# Antibody Fv substitutions against a DUF1259 protein

The target is a DUF1259 domain-containing protein from Bacillaceae, possibly a single domain of it. The site spans a helical face, neighbouring strands and several loops.

Target sequence: MPRDIEVAVQGRPFKSETDMEIHFEAFHEDGTALNHAEIVLLPDEIPAFTLALGKNDIPISALHNHWLSAEPPIKYLHVQTVEKPESFAKRLAEALKVLRT

Starting Fv: VH: QVQLQQWGAGLLKPSETLSLTCAVYGVSFSNYILYWIRQPPGKGLEWIGEIFETGNTYYNPSLKSRVTISVDTSKNQFSLKLSSVTAADTAVYYCARFDFSLTRYSLDISEIWGQGTMVTVSS VL: DIQMTQSPSSLSASVGDRVTITCRASQSIRKSLNWYQQKPGKAPKLLIYAADTLQSGVPSRFSGSGSGTDFTLTISSLQPEDFATYYCQQDYSARLTFGQGTKLEIK

The predicted pose of the binder on its target:
């Protein structure tokens, strides 16, 4: 089942930056690319997810908030790799399973 | 559910161009990579090449000068052309599709193969 | 090119046996290693991806392990439907390459 997180900013419903993103760019002639993703997390999801990324050999490039005043206080985690997109997608998909309930 | 069906001429003479088509059915909204792989009789698998949804193509260096992979998005089909065939190109040819679909909190993956097409190049 | 070397090339075993197949990459591919099963006259079927993750619908008797250059596919208790040819395949970088295959036959 997908997670459903309702976010409020300054007491108002907020939906514009609550989706995950995945991108592939800067393709090299050997089929590798710069792969990067942004994952929206609740604070209590961070320990399990960062452990899952480590087990799947996916380095974290950033972890931050967009908003100082959000309820719940969601965080934005970024990952990036240089490899074939299918390899990145497979390992990221495995790591994301810890977020499913 | 995604399914692949492939077809094309199965008997060729040397120097002809192999041309195979793979149709994609049941396409969901997702990112994808499309592959061609071949297997000579009684032997292992050899990757021929792939095409990303962006149009970027990558070919096996040993075949690069003779191979073209293309997509016809209006028909939901992709194709393989291999020019100047010889007996060494006799094999079962497979198309395959790797799908990945990003939702809010999951990345779902699947991989589907076509049934295979036997191509024989007569000597 | 990243070369994939499987061993053994063929293996005879009985139903119920524990079977181990190995795959070695010519350079580190981290965990970017897939295992396929192929029965005669059929397309390969993905069993395991990212070295140790079972594809949906694959029985739990299959397991994968390894990272870097050395990888193992294990079948804990062989069943009649498991007699097939098994391939490892890397998707780390460069061209995709497969091992030569391991034919698993009934003893």
């Amino acid at each position: 089942m997908p997670r459903d997180i309702e976010v409020a900013v300054q007491g108002r419903p907020f939906k514009s930056e609550t989706d995950m993103e995945i991108h592939f760019e800067a393709f090299h002639e050997d089929g590798t690319a710069l792969n990067h993703a942004e994952i929206v997390l609740l604070p209590d999801e961070i320990p399990a997810f960062t452990l899952a990324l480590g087990k799947n050999d996916i380095p974290i490039s950033a972890l931050h908030n967009h908003w100082l005043s959000a309820e719940p206080p969601i965080k934005y985690l970024h990952v990036q790799t240089v490899e074939k997109p299918e390899s990145f997608a497979k390992r990221l998909a495995e790591a994301l399973k810890v977020l499913r309930t | 559910q995604v399914q692949l069906q492939q077809w094309g001429a199965g008997l060729l003479k040397p120097s002809e161009t192999l041309s195979l088509t793979c149709a994609v059915y049941g396409v969901s909204f997702s990112n994808y990579i499309l592959y061609w792989i071949r297997q000579p009789p009684g032997k292992g698998l050899e990757w021929i090449g792939e095409i990303f949804e962006t149009g970027n193509t990558y070919y096996n260096p040993s075949l690069k000068s003779r191979v073209t992979i293309s997509v016809d998005t209006s028909k939901n089909q992709f194709s393989l052309k291999l020019s100047s065939v010889t007996a060494a190109d006799t094999a079962v040819y497979y198309c395959a599709r790797f799908d990945f679909s990003l939702t809010r909190y999951s990345l779902d993956i699947s991989e589907i193969w076509g049934q295979g097409t036997m191509v024989t190049v007569s000597s | 090119d990243i070369q994939m070397t499987q061993s053994p090339s063929s293996l005879s075993a009985s139903v119920g046996d524990r079977v181990t197949i190995t795959c070695r990459a010519s350079q580190s591919i981290r965990k970017s290693l897939n295992w396929y099963q192929q029965k005669p006259g059929k397309a390969p079927k993905l069993l395991i991806y990212a070295a140790d993750t079972l594809q949906s619908g694959v029985p739990s008797r299959f397991s994968g392990s390894g990272s870097g250059t050395d990888f193992t596919l294990t079948i804990s208790s062989l069943q009649p439907e498991d007699f097939a040819t098994y391939y490892c395949q890397q998707d780390y970088s460069a061209r995709l390459t497969f091992g030569q295959g391991t034919k698993l036959e009934i003893k």

All structures and binding effects described here were predicted by computation, and none was measured. Numbering is sequential along each chain. H: and L: mark the binder's heavy and light chains, and unprefixed residues belong to the target. Each variant was made from, and compared with, the best design so far, called the working design.

## L:T53A + L:Y92R

The modelled interface improved greatly. In CDR-L3, L:Tyr92 had only grazed Lys84, whereas arginine formed a salt bridge with Glu83, despite lying near the positive Arg91. L:Ala53 packed against Glu94 as threonine had, and L:Tyr49 gained a hydrogen bond to Lys97. The new charge pair was a plausible contributor, though it was not tested alone. This variant became the working design.

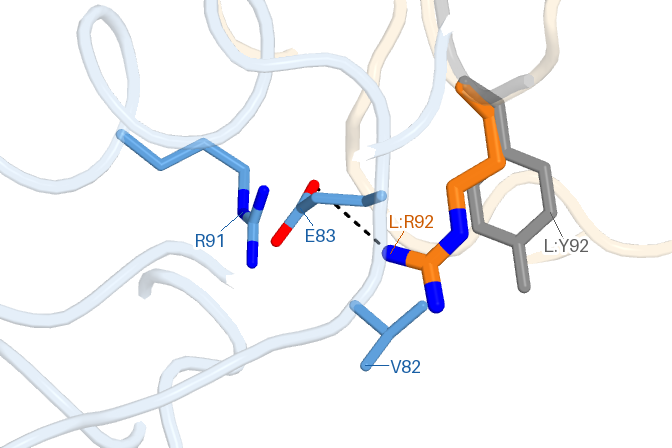
L:Y92R is shown with the old side chain in gray, the new one in orange, and target residues Val82, Glu83 and Arg91 in blue. Dashes in these pictures mark polar contacts in a single prediction; only those that persist from model to model count as bonds in the text.

## H:L102V + H:S106D

These CDR-H3 substitutions were expected to help. Valine at H:102 kept the contact with Ile22 but gave up leucine's contacts with Met20 and Glu21. H:Ser106 had scarcely reached the target, while aspartate formed a salt bridge with Arg100, which may have outweighed the lost packing. Both were carried forward.

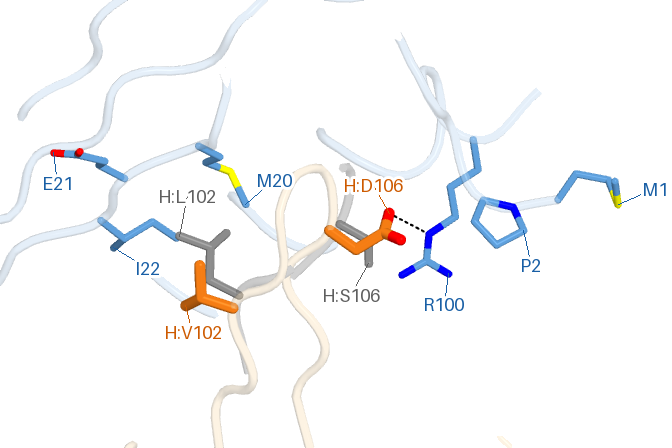
H:L102V and H:S106D are shown with Met20, Glu21, Ile22 and Arg100.

## H:E50R + L:R30L

The modelled interface deteriorated sharply, and the pair was dropped. In CDR-H2, H:Glu50 had paired with Lys84, although it sat near the negative Glu86. Arginine instead hydrogen-bonded to the Gly31 backbone. In CDR-L1, leucine still touched Asp57 but could not replace the salt bridge of L:Arg30. Losing charge complementarity on both chains probably explained the decline.

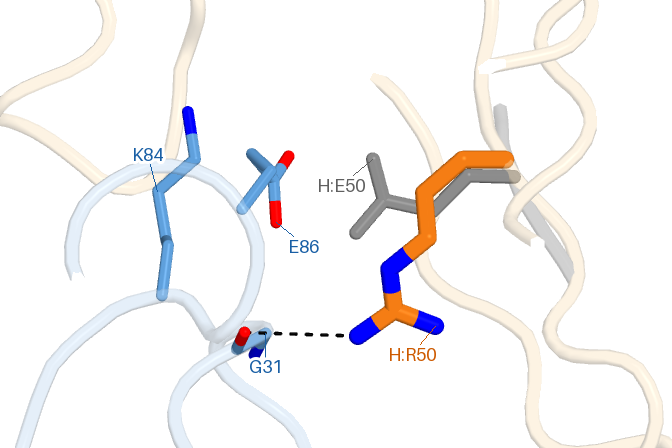
H:E50R is shown with Gly31, Lys84 and Glu86.

## H:E50Q + H:Y58D + H:L107Q

This combination was expected to hurt and was not kept. H:Gln50 hydrogen-bonded to Glu86, while H:Asp58 took over the Lys84 salt bridge but lost tyrosine's contacts with Glu29 and Asp30. H:Leu107 had nestled against Ile22, Ala89, Leu92, Ala93 and Leu96. Polar glutamine left that hydrophobic patch and only brushed Arg100, a likely cost.

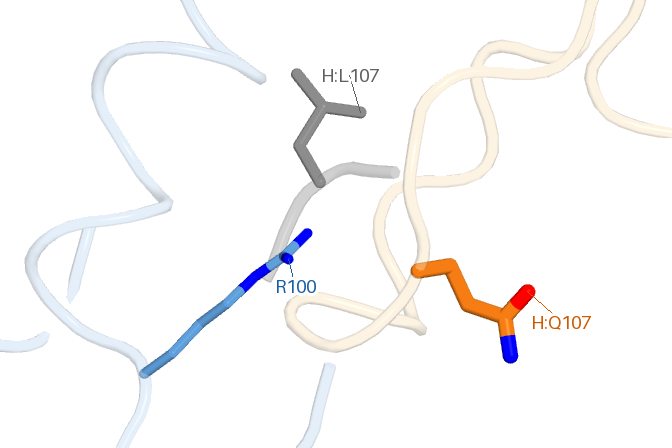
H:L107Q is shown with Arg100, with the old binder laid onto the new pose.

## H:I33N + L:N34F + L:R92Q

The modelled interface became much worse, and the variant was discarded. Previously, H:Ile33 had packed against Glu86, L:Asn34 had lightly touched Lys90, and L:Arg92 had paired with Glu83. The variant could not be placed on the target with confidence, so its contacts offered no explanation.

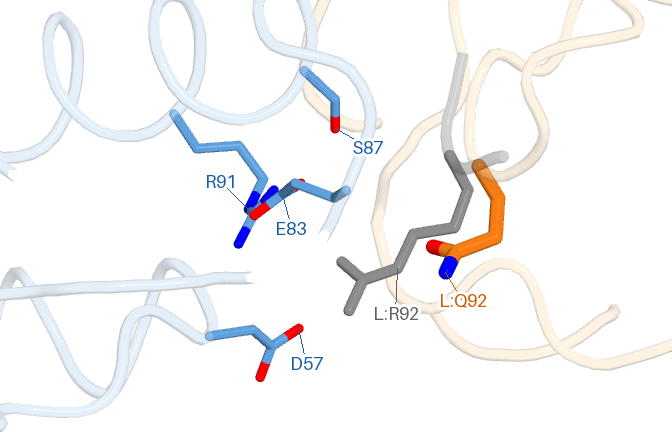
L:R92Q is shown with Asp57, Glu83, Ser87 and Arg91.

## H:R104K + L:R92Y

The modelled interface deteriorated, so both arginines stayed. Lysine at H:104 preserved the Asp19 salt bridge and the hydrogen bonds to Thr18 and Met20, but lost the bond to the Ile5 backbone. Restoring L:Tyr92 removed the Glu83 salt bridge and a backbone hydrogen bond with Lys84. That larger change suggested, without proving, that L:92 mattered more.

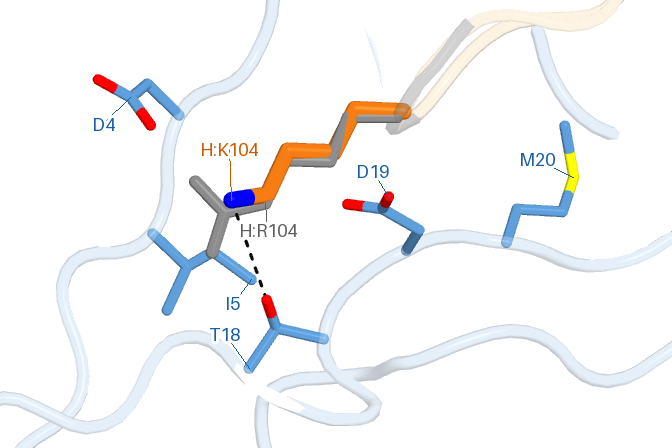
H:R104K is shown with Asp4, Ile5, Thr18, Asp19 and Met20.

## H:N56I + H:L107V

These substitutions were expected to hurt and were rejected. Isoleucine at H:56 lay against Phe27 as asparagine had. The shorter H:Val107 kept Ala93 and Leu96 and picked up Met20, but lost Ile22, Ala89 and Leu92. Being hydrophobic was apparently not enough without the reach to span the patch.

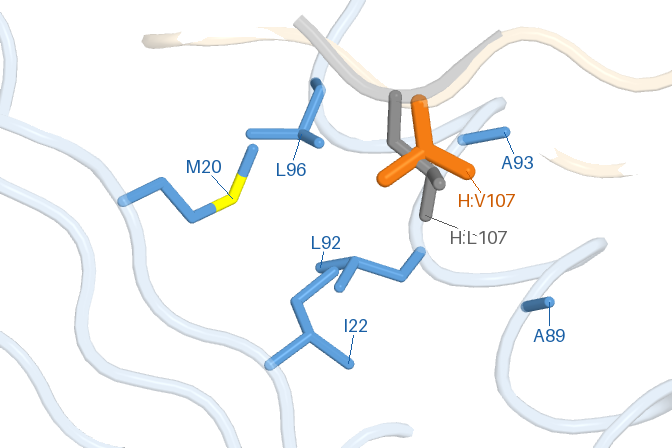
H:L107V is shown with Met20, Ile22, Ala89, Leu92, Ala93 and Leu96.

## H:D108K + L:A53Y

The modelled interface was about as good as before, and the working design stood. Charge reversal at H:108 removed a salt bridge with Arg100. In CDR-L2, tyrosine retained alanine's contact with Glu94 and added packing and a hydrogen bond with Asn56. The changes may have offset each other, or each may have mattered little.

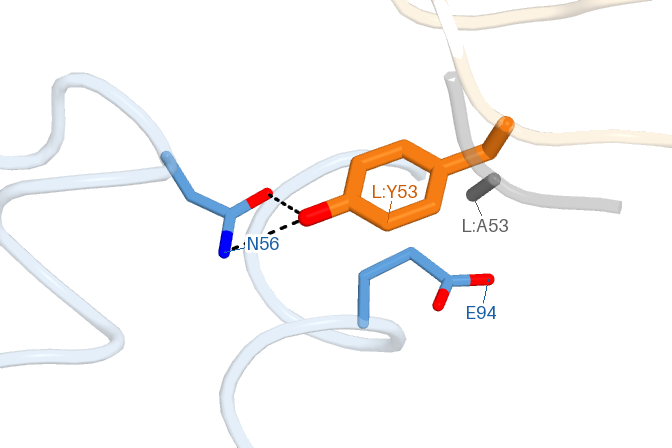
L:A53Y is shown with Asn56 and Glu94.

## H:Y35F + H:Y58N + H:F98Y

A marked deterioration of the modelled interface ruled this variant out. Without its hydroxyl, H:35 lost its hydrogen bond and packing with Glu86. H:Asn58 retained only Gly31 from tyrosine's contacts with the Glu29–Gly31 loop. H:Tyr98 kept Glu86 and Lys90 but lost Ala89. L:Arg92 also parted from Glu83, so no single cause stood out.

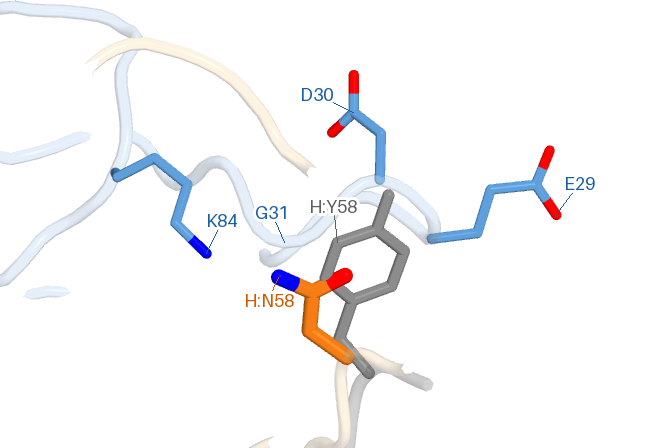
H:Y58N is shown with Glu29, Asp30, Gly31 and Lys84.

## H:F52V + H:L107F

This pair was expected to hurt and was set aside. H:Phe52 had covered Phe24, Phe27 and Pro85, whereas valine reached only Phe27. Phenylalanine at H:107 touched the same residues as leucine. The lost aromatic packing at H:52 was the more visible cost, though a poorer fit of the bulkier H:107 remained possible.

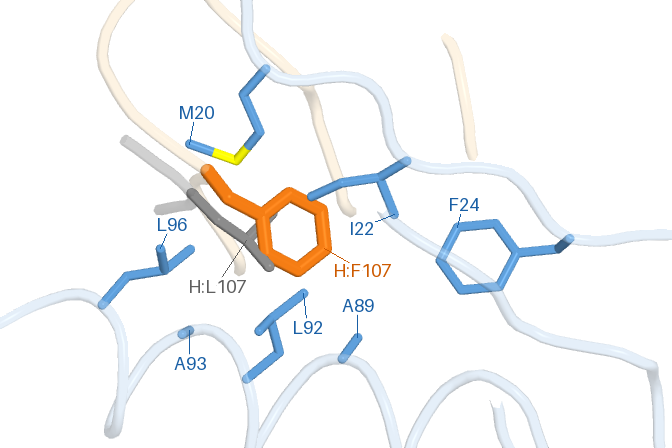
H:L107F is shown with Ile22, Ala89, Leu92, Ala93 and Leu96.

## H:F98L + H:D106T

The modelled interface deteriorated, and neither substitution was adopted. Leucine at H:98 kept Glu86 and Lys90 but, like tyrosine earlier, missed Ala89. Neutral H:Thr106 gave up the Arg100 salt bridge and merely skimmed Met20 and Leu96. Both the shape of phenylalanine and the charge of aspartate could have been useful here.

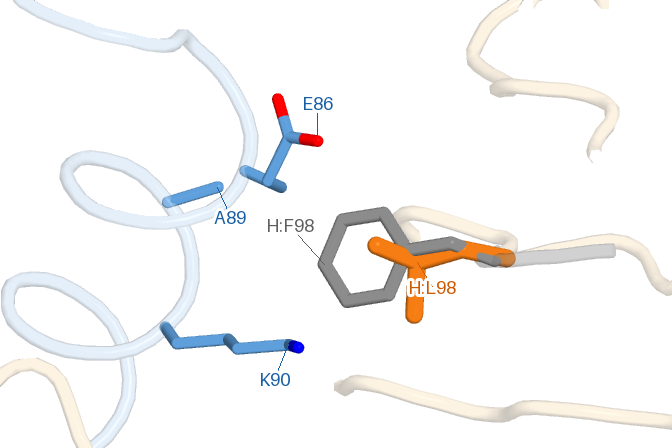
H:F98L is shown with Glu86, Ala89 and Lys90.

## H:I33L + H:Y58G + H:Y105L

The modelled interface improved, making this the working design. H:Leu33 maintained the packing on Glu86. H:Leu105 lost tyrosine's hydrogen bond to the Ile5 backbone but extended its packing from Arg3, Asp4 and Ile5 to Asp19 and Val40.

Glycine at H:58 gave up nearly all contact with the Glu29–Gly31 loop, yet framework H:Lys64 gained a salt bridge with Glu29 and H:Glu50 packed against Lys84. Removing the ring may have let these neighbours settle closer. The gain came despite the loss of the hydrogen bond from H:Tyr35 to Glu86.

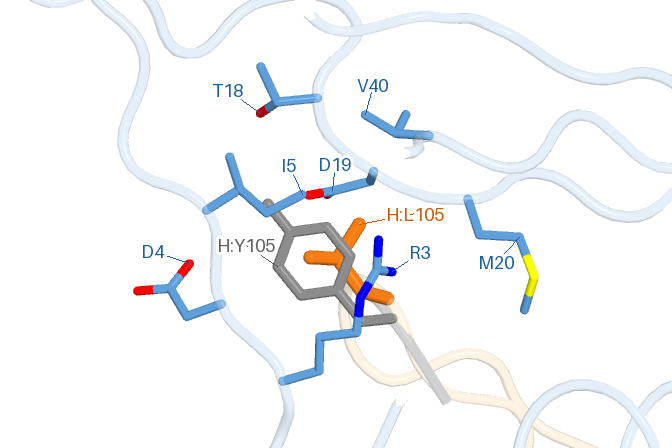
H:Y105L is shown with Arg3, Asp4, Ile5, Asp19 and Val40.

## H:G58Y + H:T103E

The pair was expected to hurt substantially and was dropped. Tyrosine again packed on the Glu29–Gly31 loop, but H:Lys64 lost Glu29 and H:Glu50 no longer packed against Lys84. H:Thr103 had made no stable contact, and glutamate only grazed Pro2. Its charge might have been unwelcome near Asp4 and Asp19, although the contacts did not show this.

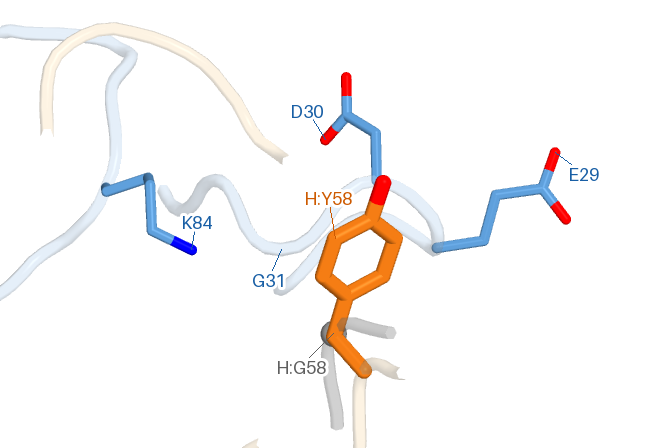
H:G58Y is shown with Glu29, Asp30, Gly31 and Lys84.

## H:G58Y + L:S93T

The modelled interface deteriorated, so the working design was retained. Threonine at L:93 touched Lys84 as lightly as serine had. H:Tyr58 packed on the loop and hydrogen-bonded to the His28 backbone, but the same H:Lys64 salt bridge and H:Glu50 packing disappeared. This repetition suggested that the ring cost its neighbours more than it contributed.

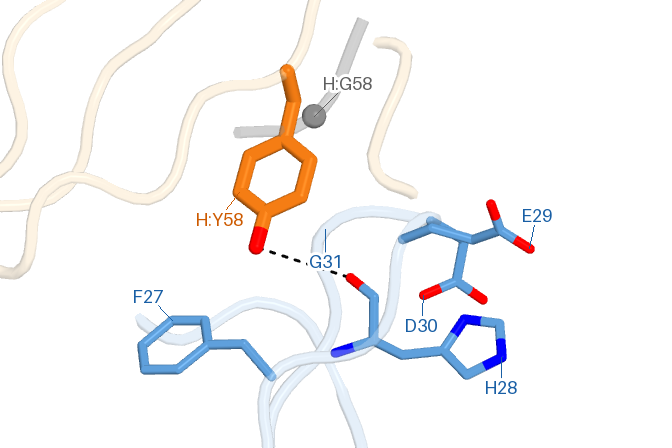
H:G58Y is shown with Phe27, His28, Glu29, Asp30 and Gly31.

## H:R104H + L:S93A

Little change was expected from this variant, which was not carried forward. Histidine replaced the salt bridges from H:Arg104 to Asp4 and Asp19 with hydrogen bonds and kept the backbone bond with Met20, though it lost Ile5 and Thr18. L:Ala93, like serine, hardly met Lys84. A full positive charge at H:104 therefore seemed dispensable.

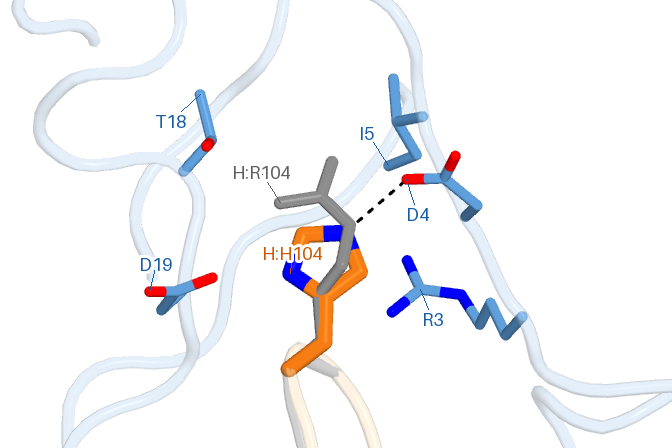
H:R104H is shown with Arg3, Asp4, Ile5, Thr18 and Asp19.

## H:E50G + H:R104Q

The modelled interface deteriorated severely, and the variant was rejected. Glycine at H:50 lost both the packing and the salt bridge with Lys84. H:Gln104 lay against Met1 and Arg3 instead of bonding to Asp4 and Asp19, and neighbouring H:Leu105 lost Asp4 and Ile5. Separate anchors appeared to have been weakened together.

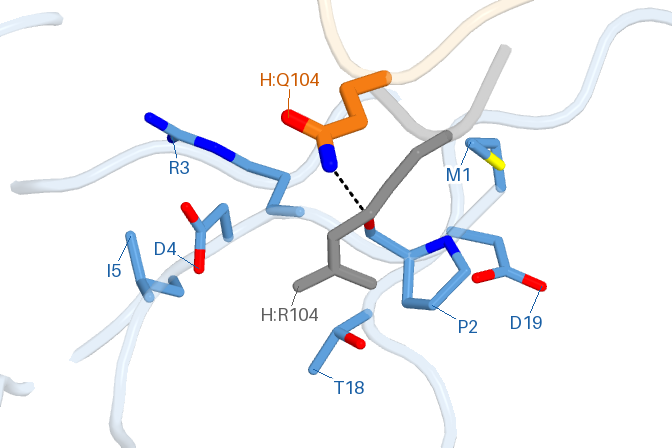
H:R104Q is shown with Met1, Arg3, Asp4 and Asp19.

## H:R104G + L:R30S + L:L96D

These substitutions were expected to hurt and were not kept. H:Gly104 traded arginine's polar network for a backbone hydrogen bond with Met1, and H:Leu105 again slipped off Asp4 and Ile5. L:Ser30 hydrogen-bonded to Asp57 in place of a salt bridge. L:Leu96 had brushed Lys84 and Glu86, while aspartate found no stable partner. The pattern suggested that H:104 helped position the CDR-H3 tip.

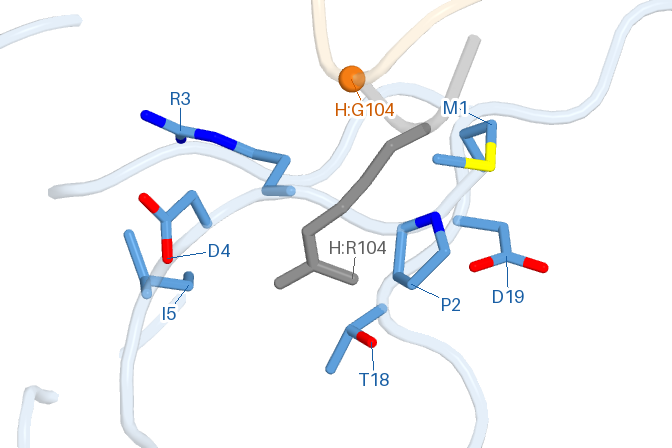
H:R104G is shown with Met1, Asp4, Ile5, Thr18 and Asp19.

## The final design

The best design carried H:I33L + H:Y58G + H:L102V + H:Y105L + H:S106D + L:T53A + L:Y92R. Its modelled interface was confidently predicted and greatly improved over the start. In this model, L:Arg92 paired with Asp57 rather than Glu83.

Final Fv: VH: QVQLQQWGAGLLKPSETLSLTCAVYGVSFSNYLLYWIRQPPGKGLEWIGEIFETGNTGYNPSLKSRVTISVDTSKNQFSLKLSSVTAADTAVYYCARFDFSVTRLDLDISEIWGQGTMVTVSS VL: DIQMTQSPSSLSASVGDRVTITCRASQSIRKSLNWYQQKPGKAPKLLIYAADALQSGVPSRFSGSGSGTDFTLTISSLQPEDFATYYCQQDRSARLTFGQGTKLEIK

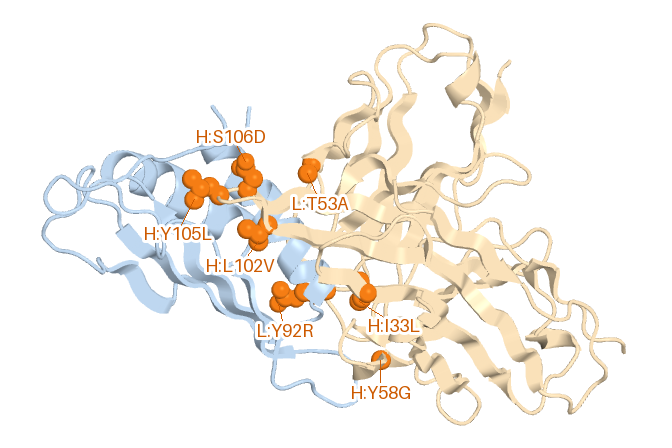
The whole final complex is shown with the target in pale blue, the binder in pale orange, and side chains that differ from the start as orange spheres.

## What the target wants from a binder

The predictions favored a hydrophobic core, with leucine at H:107 spanning Ile22 and the Ala89–Leu96 helical face. Phenylalanines lay alongside it: H:52 on Phe24, Phe27 and Pro85, H:98 on Glu86, Ala89 and Lys90, and H:100 on Phe24 and Ala89. Leucine at H:105 suited the surface around Ile5 and Val40.

Around that core, they favored complementary charges: acids at H:50 for Lys84 and H:106 for Arg100, and arginines at L:30 and L:92 for the acidic Asp57 and Glu83. H:104 appeared to need a side chain able to bond to the Asp4 and Asp19 patch, with arginine and histidine both serving.

The predictions argued against shrinking H:52 or H:107, making H:107 polar, removing the H:50 acid, or returning tyrosine to H:58 once glycine was there. Because every variant combined substitutions, these preferences remained inferences about individual positions.